# Shaping a minibinder for a GCN5 family acetyltransferase

The target is a GCN5 family acetyltransferase from Gammaproteobacteria. Its binding site spans helices, strands and loops, mixing charged side chains with aromatic and aliphatic ones.

Target sequence: MQLVFNPASDARYAESLTLENMSAYYQSRGIEWDHQRFLESWQELDNFEICVDEERVGLVRFSYDQGETTYLRDFQLEPQFQGRGYGSKSISLIKQHARERVCSQIILRVFIENPAVQLYQAHGFSKSSENNGLMEMVCRL

Starting binder, 65 residues: MERVRHYRIDYRNLRELFRRVRRIAEEMAGGEPAEVVVYSRRKGRFVRLRFNTEWDLMAYLFGAF

The predicted pose of the binder on its target:
Amino acid sequence: MQLVFNPASDARYAESLTLENMSAYYQSRGIEWDHQRFLESWQELDNFEICVDEERVGLVRFSYDQGETTYLRDFQLEPQFQGRGYGSKSISLIKQHARERVCSQIILRVFIENPAVQLYQAHGFSKSSENNGLMEMVCRL
Amino acid sequence: MERVRHYRIDYRNLRELFRRVRRIAEEMAGGEPAEVVVYSRRKGRFVRLRFNTEWDLMAYLFGAF
């Protein structure tokens, strides 16, 4: 079994997957999804598909302060591929990705009720701040 | 006529951008929309963005979670 990141070109897949996984969190906060803003973010971010043995299982999207910080801007697994250890393997690859860019840390933001918080904590991320239920987490590399 | 707060964001890196965005979001908590003029590195120019709520701003500029 080999997990890799391949450059993503399918913005429709990414938008659908993110909405599928995240819509309840957005709804509870009154966040209105905006298709055009998503398309703009698609053009601004560095987007990858997560693939296991040539099968697409998810999405990971980045931005960077080069030589300092990799920002994990979006990280989604398709529901049927959750709970198989792919999250842990993906985080290992995210760290490698950041090291290749000579970054010393990874920063992400996650809603406090998202079970991914525990996954991030198990992989060296710790809370650096919180504002109204949105947690910032940092992993030193 | 709806009041819209206007902001211009200059930044050297994303860390500075995200600090400014968080401060703007705090000011928007009163319910007023914001128009933000911010440098787009990809486009090589300032772009004007309109956000109706602080959560719209945070979701857009911080990315998906």

All structures and binding effects here come from computation, not from measurement. Each trial mutates the template, meaning the best binder so far, and mutations carry forward only when the variant outranks it.

## The first helix and the C-terminal tail

Trial 1. What happens to affinity for the target when F18W, R41S, L61F and F65A are introduced into the binder?

Result: Predicted affinity falls sharply. In the template, F18 rests against target Y71 and R73, the L61 backbone hydrogen-bonds to target R73, and F65 meets target R109, F111 and L134. Binder R41 has no stable partner. The variant cannot be placed reliably. Losing the terminal ring may hurt, but no mutation is isolated.

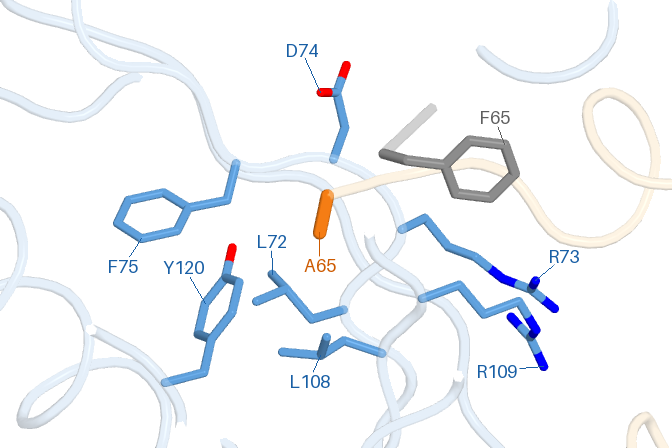
F65A near target R73, L108, R109 and Y120, with the old side chain gray, the new one orange and target residues blue. These views use one predicted model apiece and draw its polar contacts as dashes; some don't hold up in repeat predictions, and the text doesn't count them.

Trial 2. Would L14V, E26D, L49V and D56F be a gain or a loss for binding?

Result: A large predicted loss. Binder L14 normally nestles against target S63, Y64, D65 and Y71, and binder D56 hydrogen-bonds to the target E32 backbone. The other mutated positions only graze the target. No dependable binding mode remains, perhaps because valine has less reach and phenylalanine cannot replace aspartate's hydrogen bond.

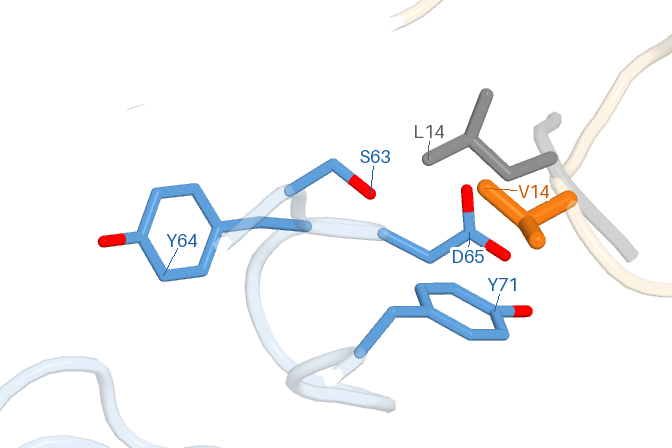
L14V, overlaid on the template's pose, beside target S63, Y64, D65 and Y71.

Trial 3. Would ordering A64L give me a better binder than I have now?

Result: No, a far worse one, as modelled. Binder A64, in the tail, pairs its backbone with that of target R73 and lies against target D74. With leucine, the binder's placement becomes uncertain, suggesting that this template's tail cannot readily accommodate the bulk.

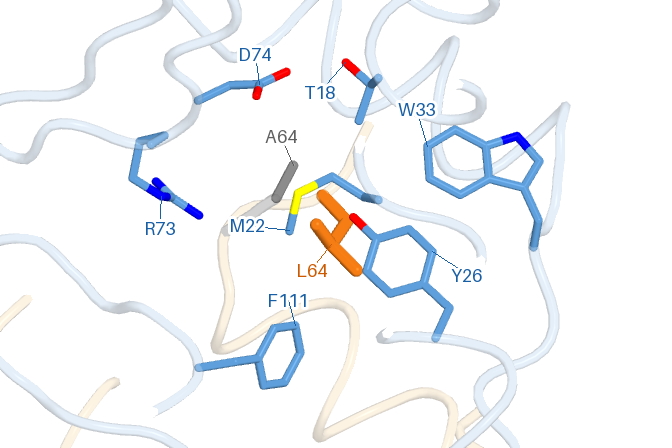
A64L, overlaid on the template's pose, among target Y26, R73, D74 and F111.

Trial 4. Is binding impaired by F18V and E26D?

Result: Yes, predicted binding is severely impaired. Both positions lie in the binder's first helix, where F18 contacts target Y71 and R73 while E26 only brushes target N131. The variant has no reliable fit. Loss of the ring is the likelier cause, though it is not tested alone.

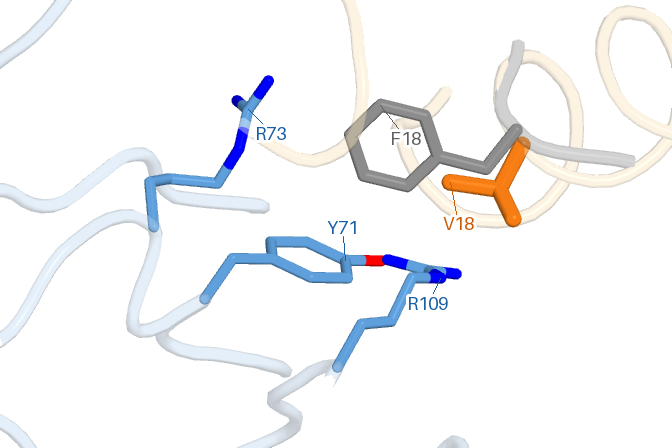
F18V, overlaid on the template's pose, facing target Y71, R73 and R109.

## The second helix, the strands and their connecting loop

Trial 5. What happens to affinity when L14V, W55L, Y60E and A64Y are introduced?

Result: Computed affinity drops steeply. In the template's second helix, W55 covers target R29, I31, N132 and L134, while Y60 leans on target R37 and hydrogen-bonds to target E40. No trustworthy complex emerges. Lost packing, an acid near target E40 and a crowded tail could all contribute.

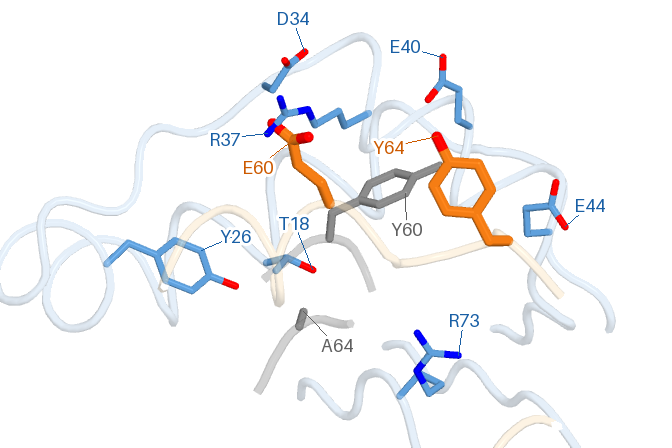
A64Y and Y60E, overlaid on the template's pose, near target Y26, R37, E40 and R73.

Trial 6. Would R41V be a gain or a loss for binding?

Result: A large loss is predicted. Binder R41 sits in a loop and makes no lasting contact with the target, yet the valine variant cannot be positioned with confidence. The contacts do not explain this; a beta-branched residue may disturb the loop's shape.

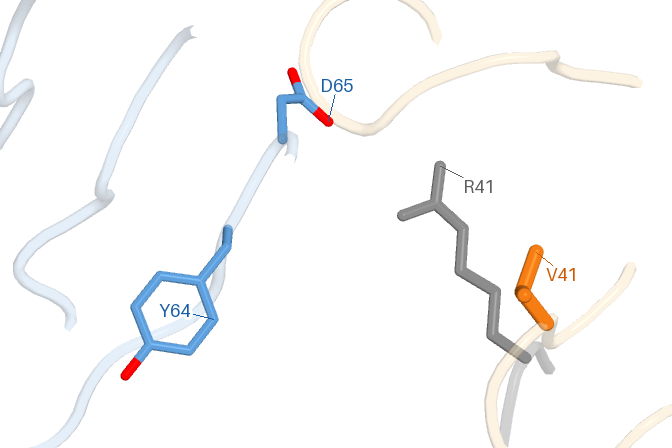
R41V, overlaid on the template's pose, with target Y64 and D65.

Trial 7. Would ordering A59M give me a better binder?

Result: Yes, a far better one, by prediction. Binder A59, in the second helix, scarcely reaches target I31, whereas methionine settles against target Y26, I31 and W33. Its long, flexible, nonpolar side chain probably fills space that alanine leaves empty. A59M joins the template.

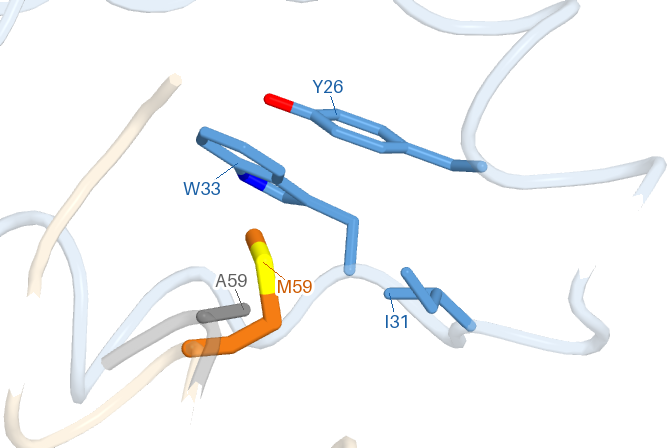
A59M beside target Y26, I31 and W33.

Trial 8. Is binding impaired by S40Q, W55V, F62E and F65S?

Result: Yes, modelled binding is badly impaired. Binder S40 only skims target E44, but binder W55, F62 and F65 together cover target R29, I31, R109, F111 and L134. The variant finds no convincing position, plausibly because so much aromatic surface disappears at once.

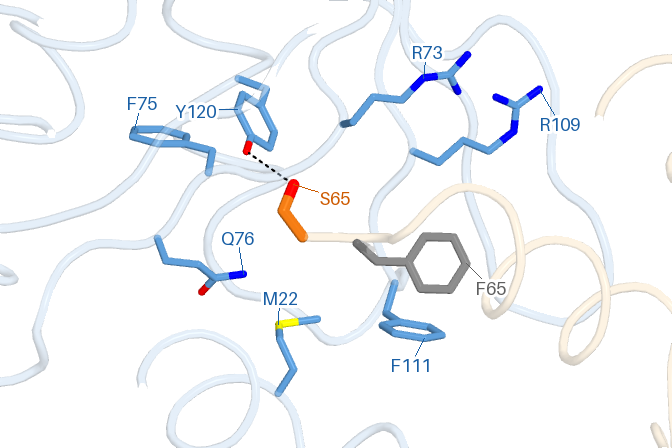
F65S among target M22, R73, F75, R109 and F111.

Trial 9. What happens to affinity when L14V and S40D are introduced?

Result: Expected affinity falls a long way. Binder L14 fits against target S63 to D65 and Y71, and binder S40 lies near target E44. The new contacts are too uncertain to read. Valine may underfill its site, and aspartate may repel the glutamate. Every variant with L14V fares poorly, though each carries other mutations.

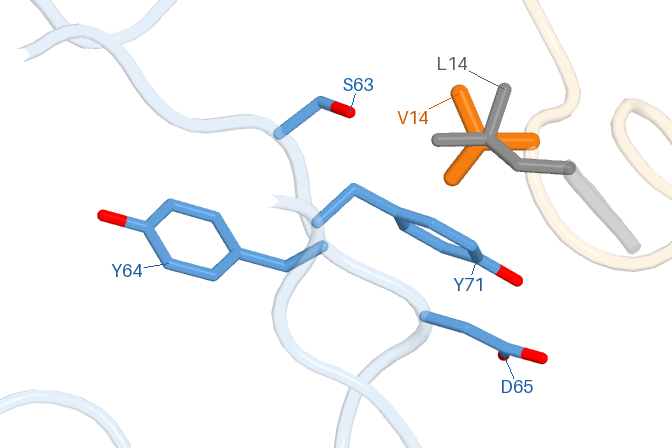
L14V with target S63, Y64, D65 and Y71.

Trial 10. Would R15P, R42Y, F51W and F62H be a gain or a loss?

Result: A heavy loss in predicted binding. Binder R15 makes backbone hydrogen bonds to target D65 and Y71 and a salt bridge with target E68. Binder R42 touches target Q43 and E44, while binder F51 and F62 meet target R37 and R109, respectively. No clear binding mode survives. Proline, which lacks a backbone NH, is one suspect among several.

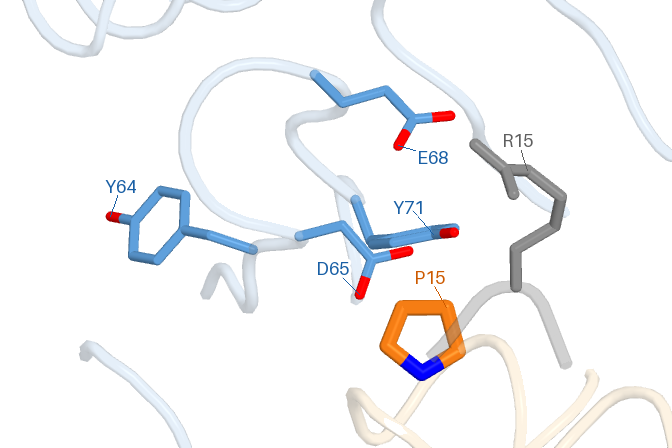
R15P, overlaid on the template's pose, near target Y64, D65, E68 and Y71.

Trial 11. Would ordering R50A with F51W give me a better binder?

Result: No, it is predicted to be much worse. Both residues of the binder's third strand engage target R37, R50 through its backbone and F51 by packing. The variant's placement is unresolved. Alanine could keep a backbone bond, so the cause may be tryptophan's bulk or a structural role for the arginine.

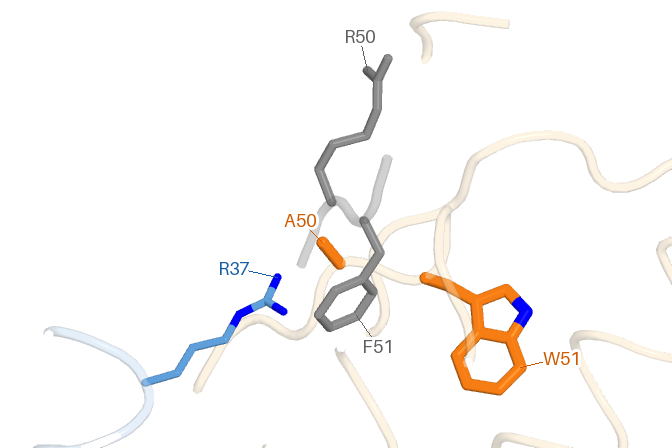
R50A and F51W beside target R37.

## The tail and the helices together

Trial 12. Is binding impaired by F65L?

Result: No, predicted binding is preserved. Binder F65 contacts target R109, F111 and L134. Leucine instead lies against target L72, R73, D74, L108 and R109, pairing its backbone with the last of these. A sizeable aliphatic residue apparently substitutes for the ring. The template keeps F65.

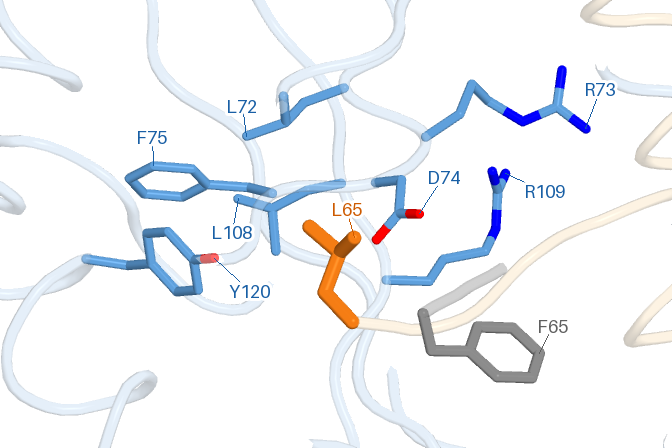
F65L among target L72, R73, D74, L108 and R109.

Trial 13. What happens to affinity when D56E and A64L are introduced?

Result: Predicted affinity rises. Binder A64 makes only glancing contacts in this template, whereas L64 packs against target F111 and L134 and forms a backbone hydrogen bond to target Y26. Binder position 56 goes from grazing target R37 to having no steady partner. Elsewhere, binder R42 gains a salt bridge with target E40, while binder L61 loses its bond to target R73.

A64L alone does badly in trial 3, so its effect seems to depend on context: binder M59, E56 or both may let the tail sit differently. Both mutations enter the template.

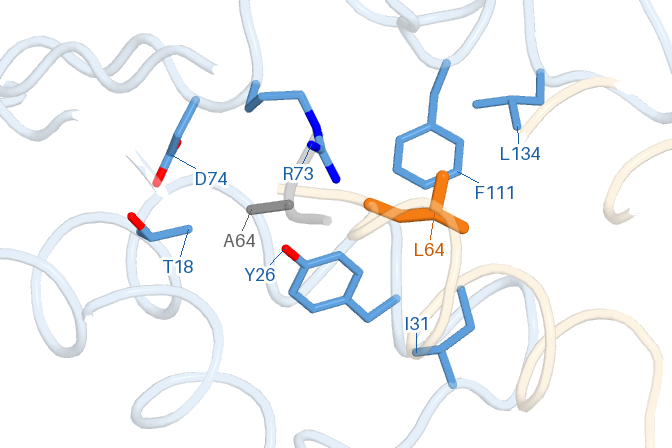
A64L with target Y26, R73, D74, F111 and L134.

Trial 14. Would R15K, R22E, M59A and L61F be a gain or a loss?

Result: A predicted gain. R22E turns a like-charge encounter with target R109 into a salt bridge, and does the opposite at target E136. Binder F61 makes a backbone hydrogen bond to target R73, which leucine hardly reached. Binder K15 keeps the backbone bond to target D65 but releases target Y71 and E68, and binder A59 gives up methionine's packing.

The whole binder shifts, bringing its S40, R42 and K43 into new polar contacts with target E44, L45 and E40, respectively. No single mutation can take the credit, and all four carry forward.

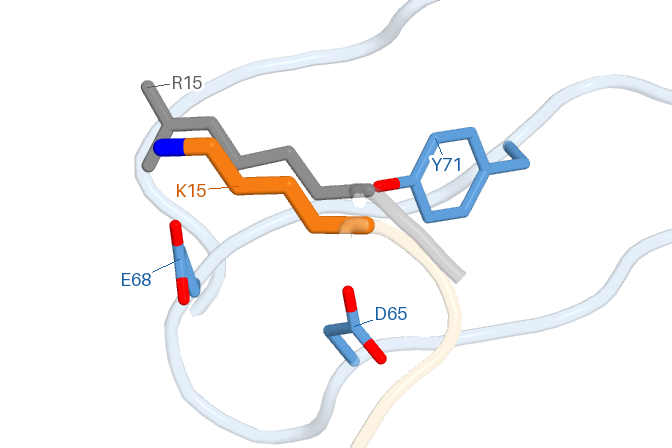
R15K near target D65, E68 and Y71.

Trial 15. Would ordering Y60S give me a better binder?

Result: No, a worse one, as computed. Binder Y60 spreads across target R37, E40 and S41, while serine offers only a hydrogen bond to target R37. Hydrogen bonds from binder S40, R42 and K43 also vanish. Despite some new contacts elsewhere, the broad ring seems hard to replace.

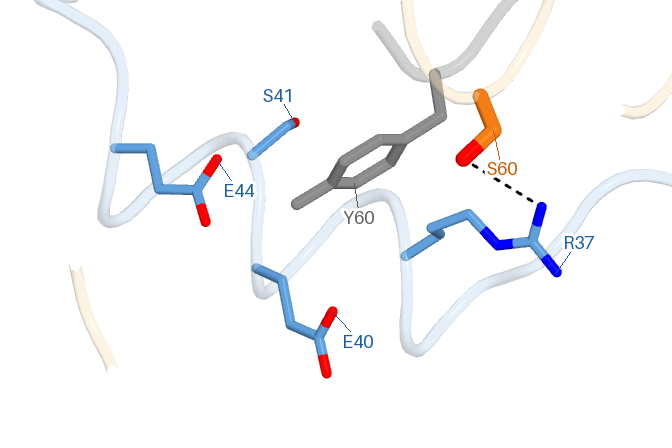
Y60S facing target R37, E40, S41 and E44.

Trial 16. Is binding impaired by K15R, Y39F, A59L and F65L?

Result: No, modelled binding stays about level. Binder R15 regains the salt bridge with target E68, binder L59 reaches target Y26 and W33, and binder position 39 still has no stable contact. Binder L65 keeps backbone pairing with target F111 but loses the ring's packing against residues including target M22, F75 and Y120. Binder E56 loses a salt bridge with target R37. Gains and losses may cancel, and the template is unchanged.

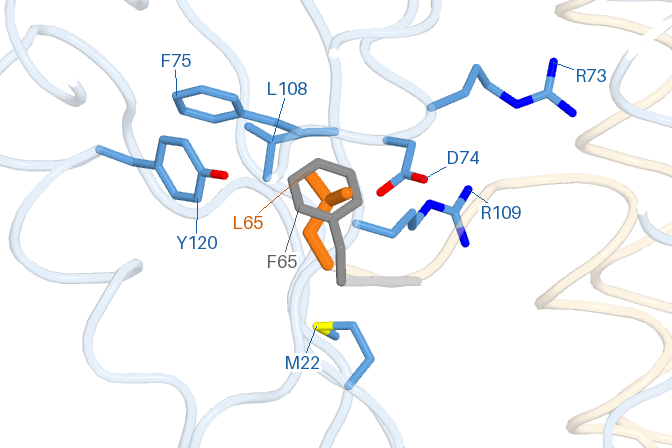
F65L among target M22, F75, L108, R109 and Y120.

Trial 17. What happens to affinity when K15M, W55L, A59W and F62D are introduced?

Result: Computed affinity falls. Binder L55 retains target R29 and I31 but loses tryptophan's reach to target F111, N132 and L134. Binder W59 packs widely around target W33, binder D62 trades packing against target R109 for a salt bridge, and binder M15 keeps its backbone bond to target D65. The binder shifts, losing hydrogen bonds from its S40, R42 and K43. The added contacts apparently fail to compensate.

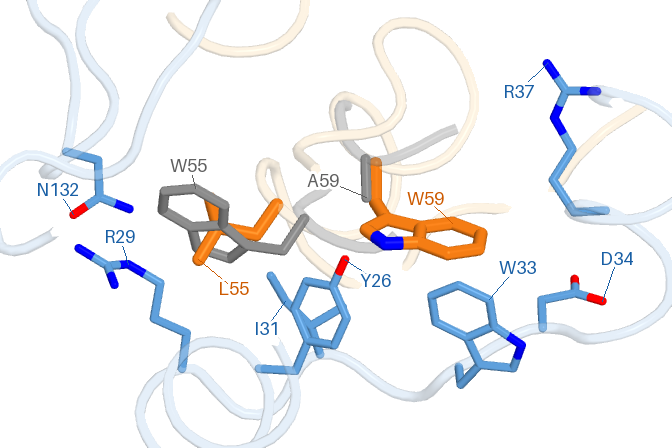
W55L and A59W near target Y26, R29, I31, W33 and N132.

## The strand and loop facing the charged helix

Trial 18. Would L49F and R50K be a gain or a loss?

Result: Neither one, by prediction. Binder F49 keeps leucine's contact with target E40 and adds target R37. Binder K50 preserves the backbone hydrogen bond to target R37, as might be expected of a conservative swap. The extra packing brings no evident benefit, and the template stands.

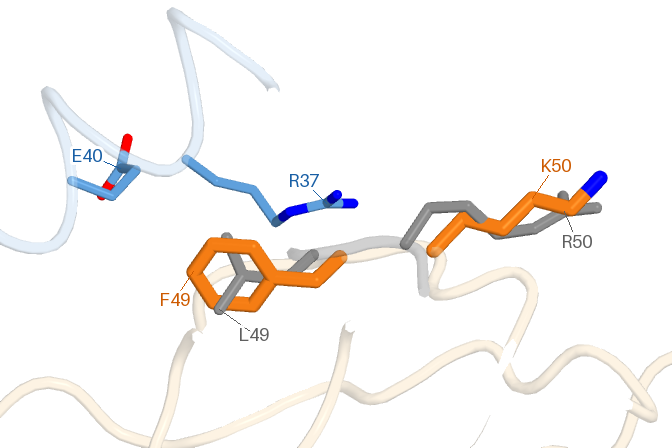
L49F and R50K beside target R37 and E40.

Trial 19. Would ordering R42W with F51T give me a better binder?

Result: No, a far worse one is predicted. Binder R42 lies along target E44 and hydrogen-bonds to the target L45 backbone, while binder F51 rests on target R37. Neither replacement holds a steady contact, and binder S40 and K43 lose their polar bonds too. Tryptophan probably suits this acidic surface poorly, and threonine may be too short.

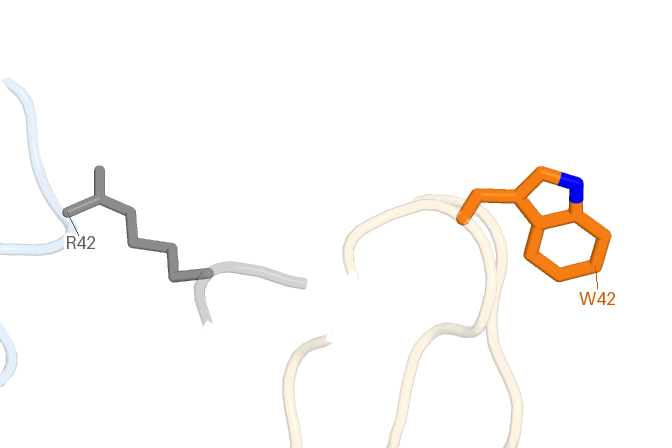
R42W, with the old binder laid onto the new pose and no target residue close enough to draw.

## What this target wants from a binder

The best design is the variant from trial 14, predicted to bind far better than the start. It differs from the start by R15K, R22E, D56E, L61F and A64L.

Final sequence: MERVRHYRIDYRNLKELFRRVERIAEEMAGGEPAEVVVYSRRKGRFVRLRFNTEWELMAYFFGLF

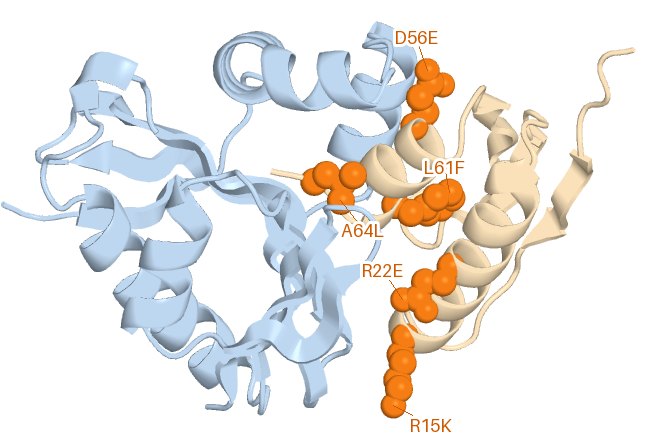
The final complex, with the target pale blue, the binder pale orange and side chains that differ from the start as orange spheres.

The predictions favor broad hydrophobic contacts from both binder helices: leucine at 14 and phenylalanine at 18 around target Y71, tryptophan at 55 spanning target I31 and L134, tyrosine at 60 over target R37 and E40, and phenylalanine at 62 against target R109. Of these, only position 60 is tested alone. In the binder's tail, position 65 accepts phenylalanine or leucine, while leucine at 64 depends on its neighbors. Methionine at binder position 59 helps greatly in the starting design, although the best design does without it.

Around this core, the favored design places its basic R42 and K43 near target E44 and E40, and its acidic E22 and E56 near target R109 and R37. Backbone hydrogen bonds to target R37, D65 and R73 complete the fit, and either lysine or arginine appears acceptable at binder positions 15 and 50.

The predictions argue against serine at binder position 60 and valine at 41, even though the latter position has no steady target contact. Less certainly, because the mutations come in groups, they disfavor shrinking the other hydrophobic anchors, putting proline at binder position 15, placing an acid at 40, or replacing binder R42 with an aromatic residue.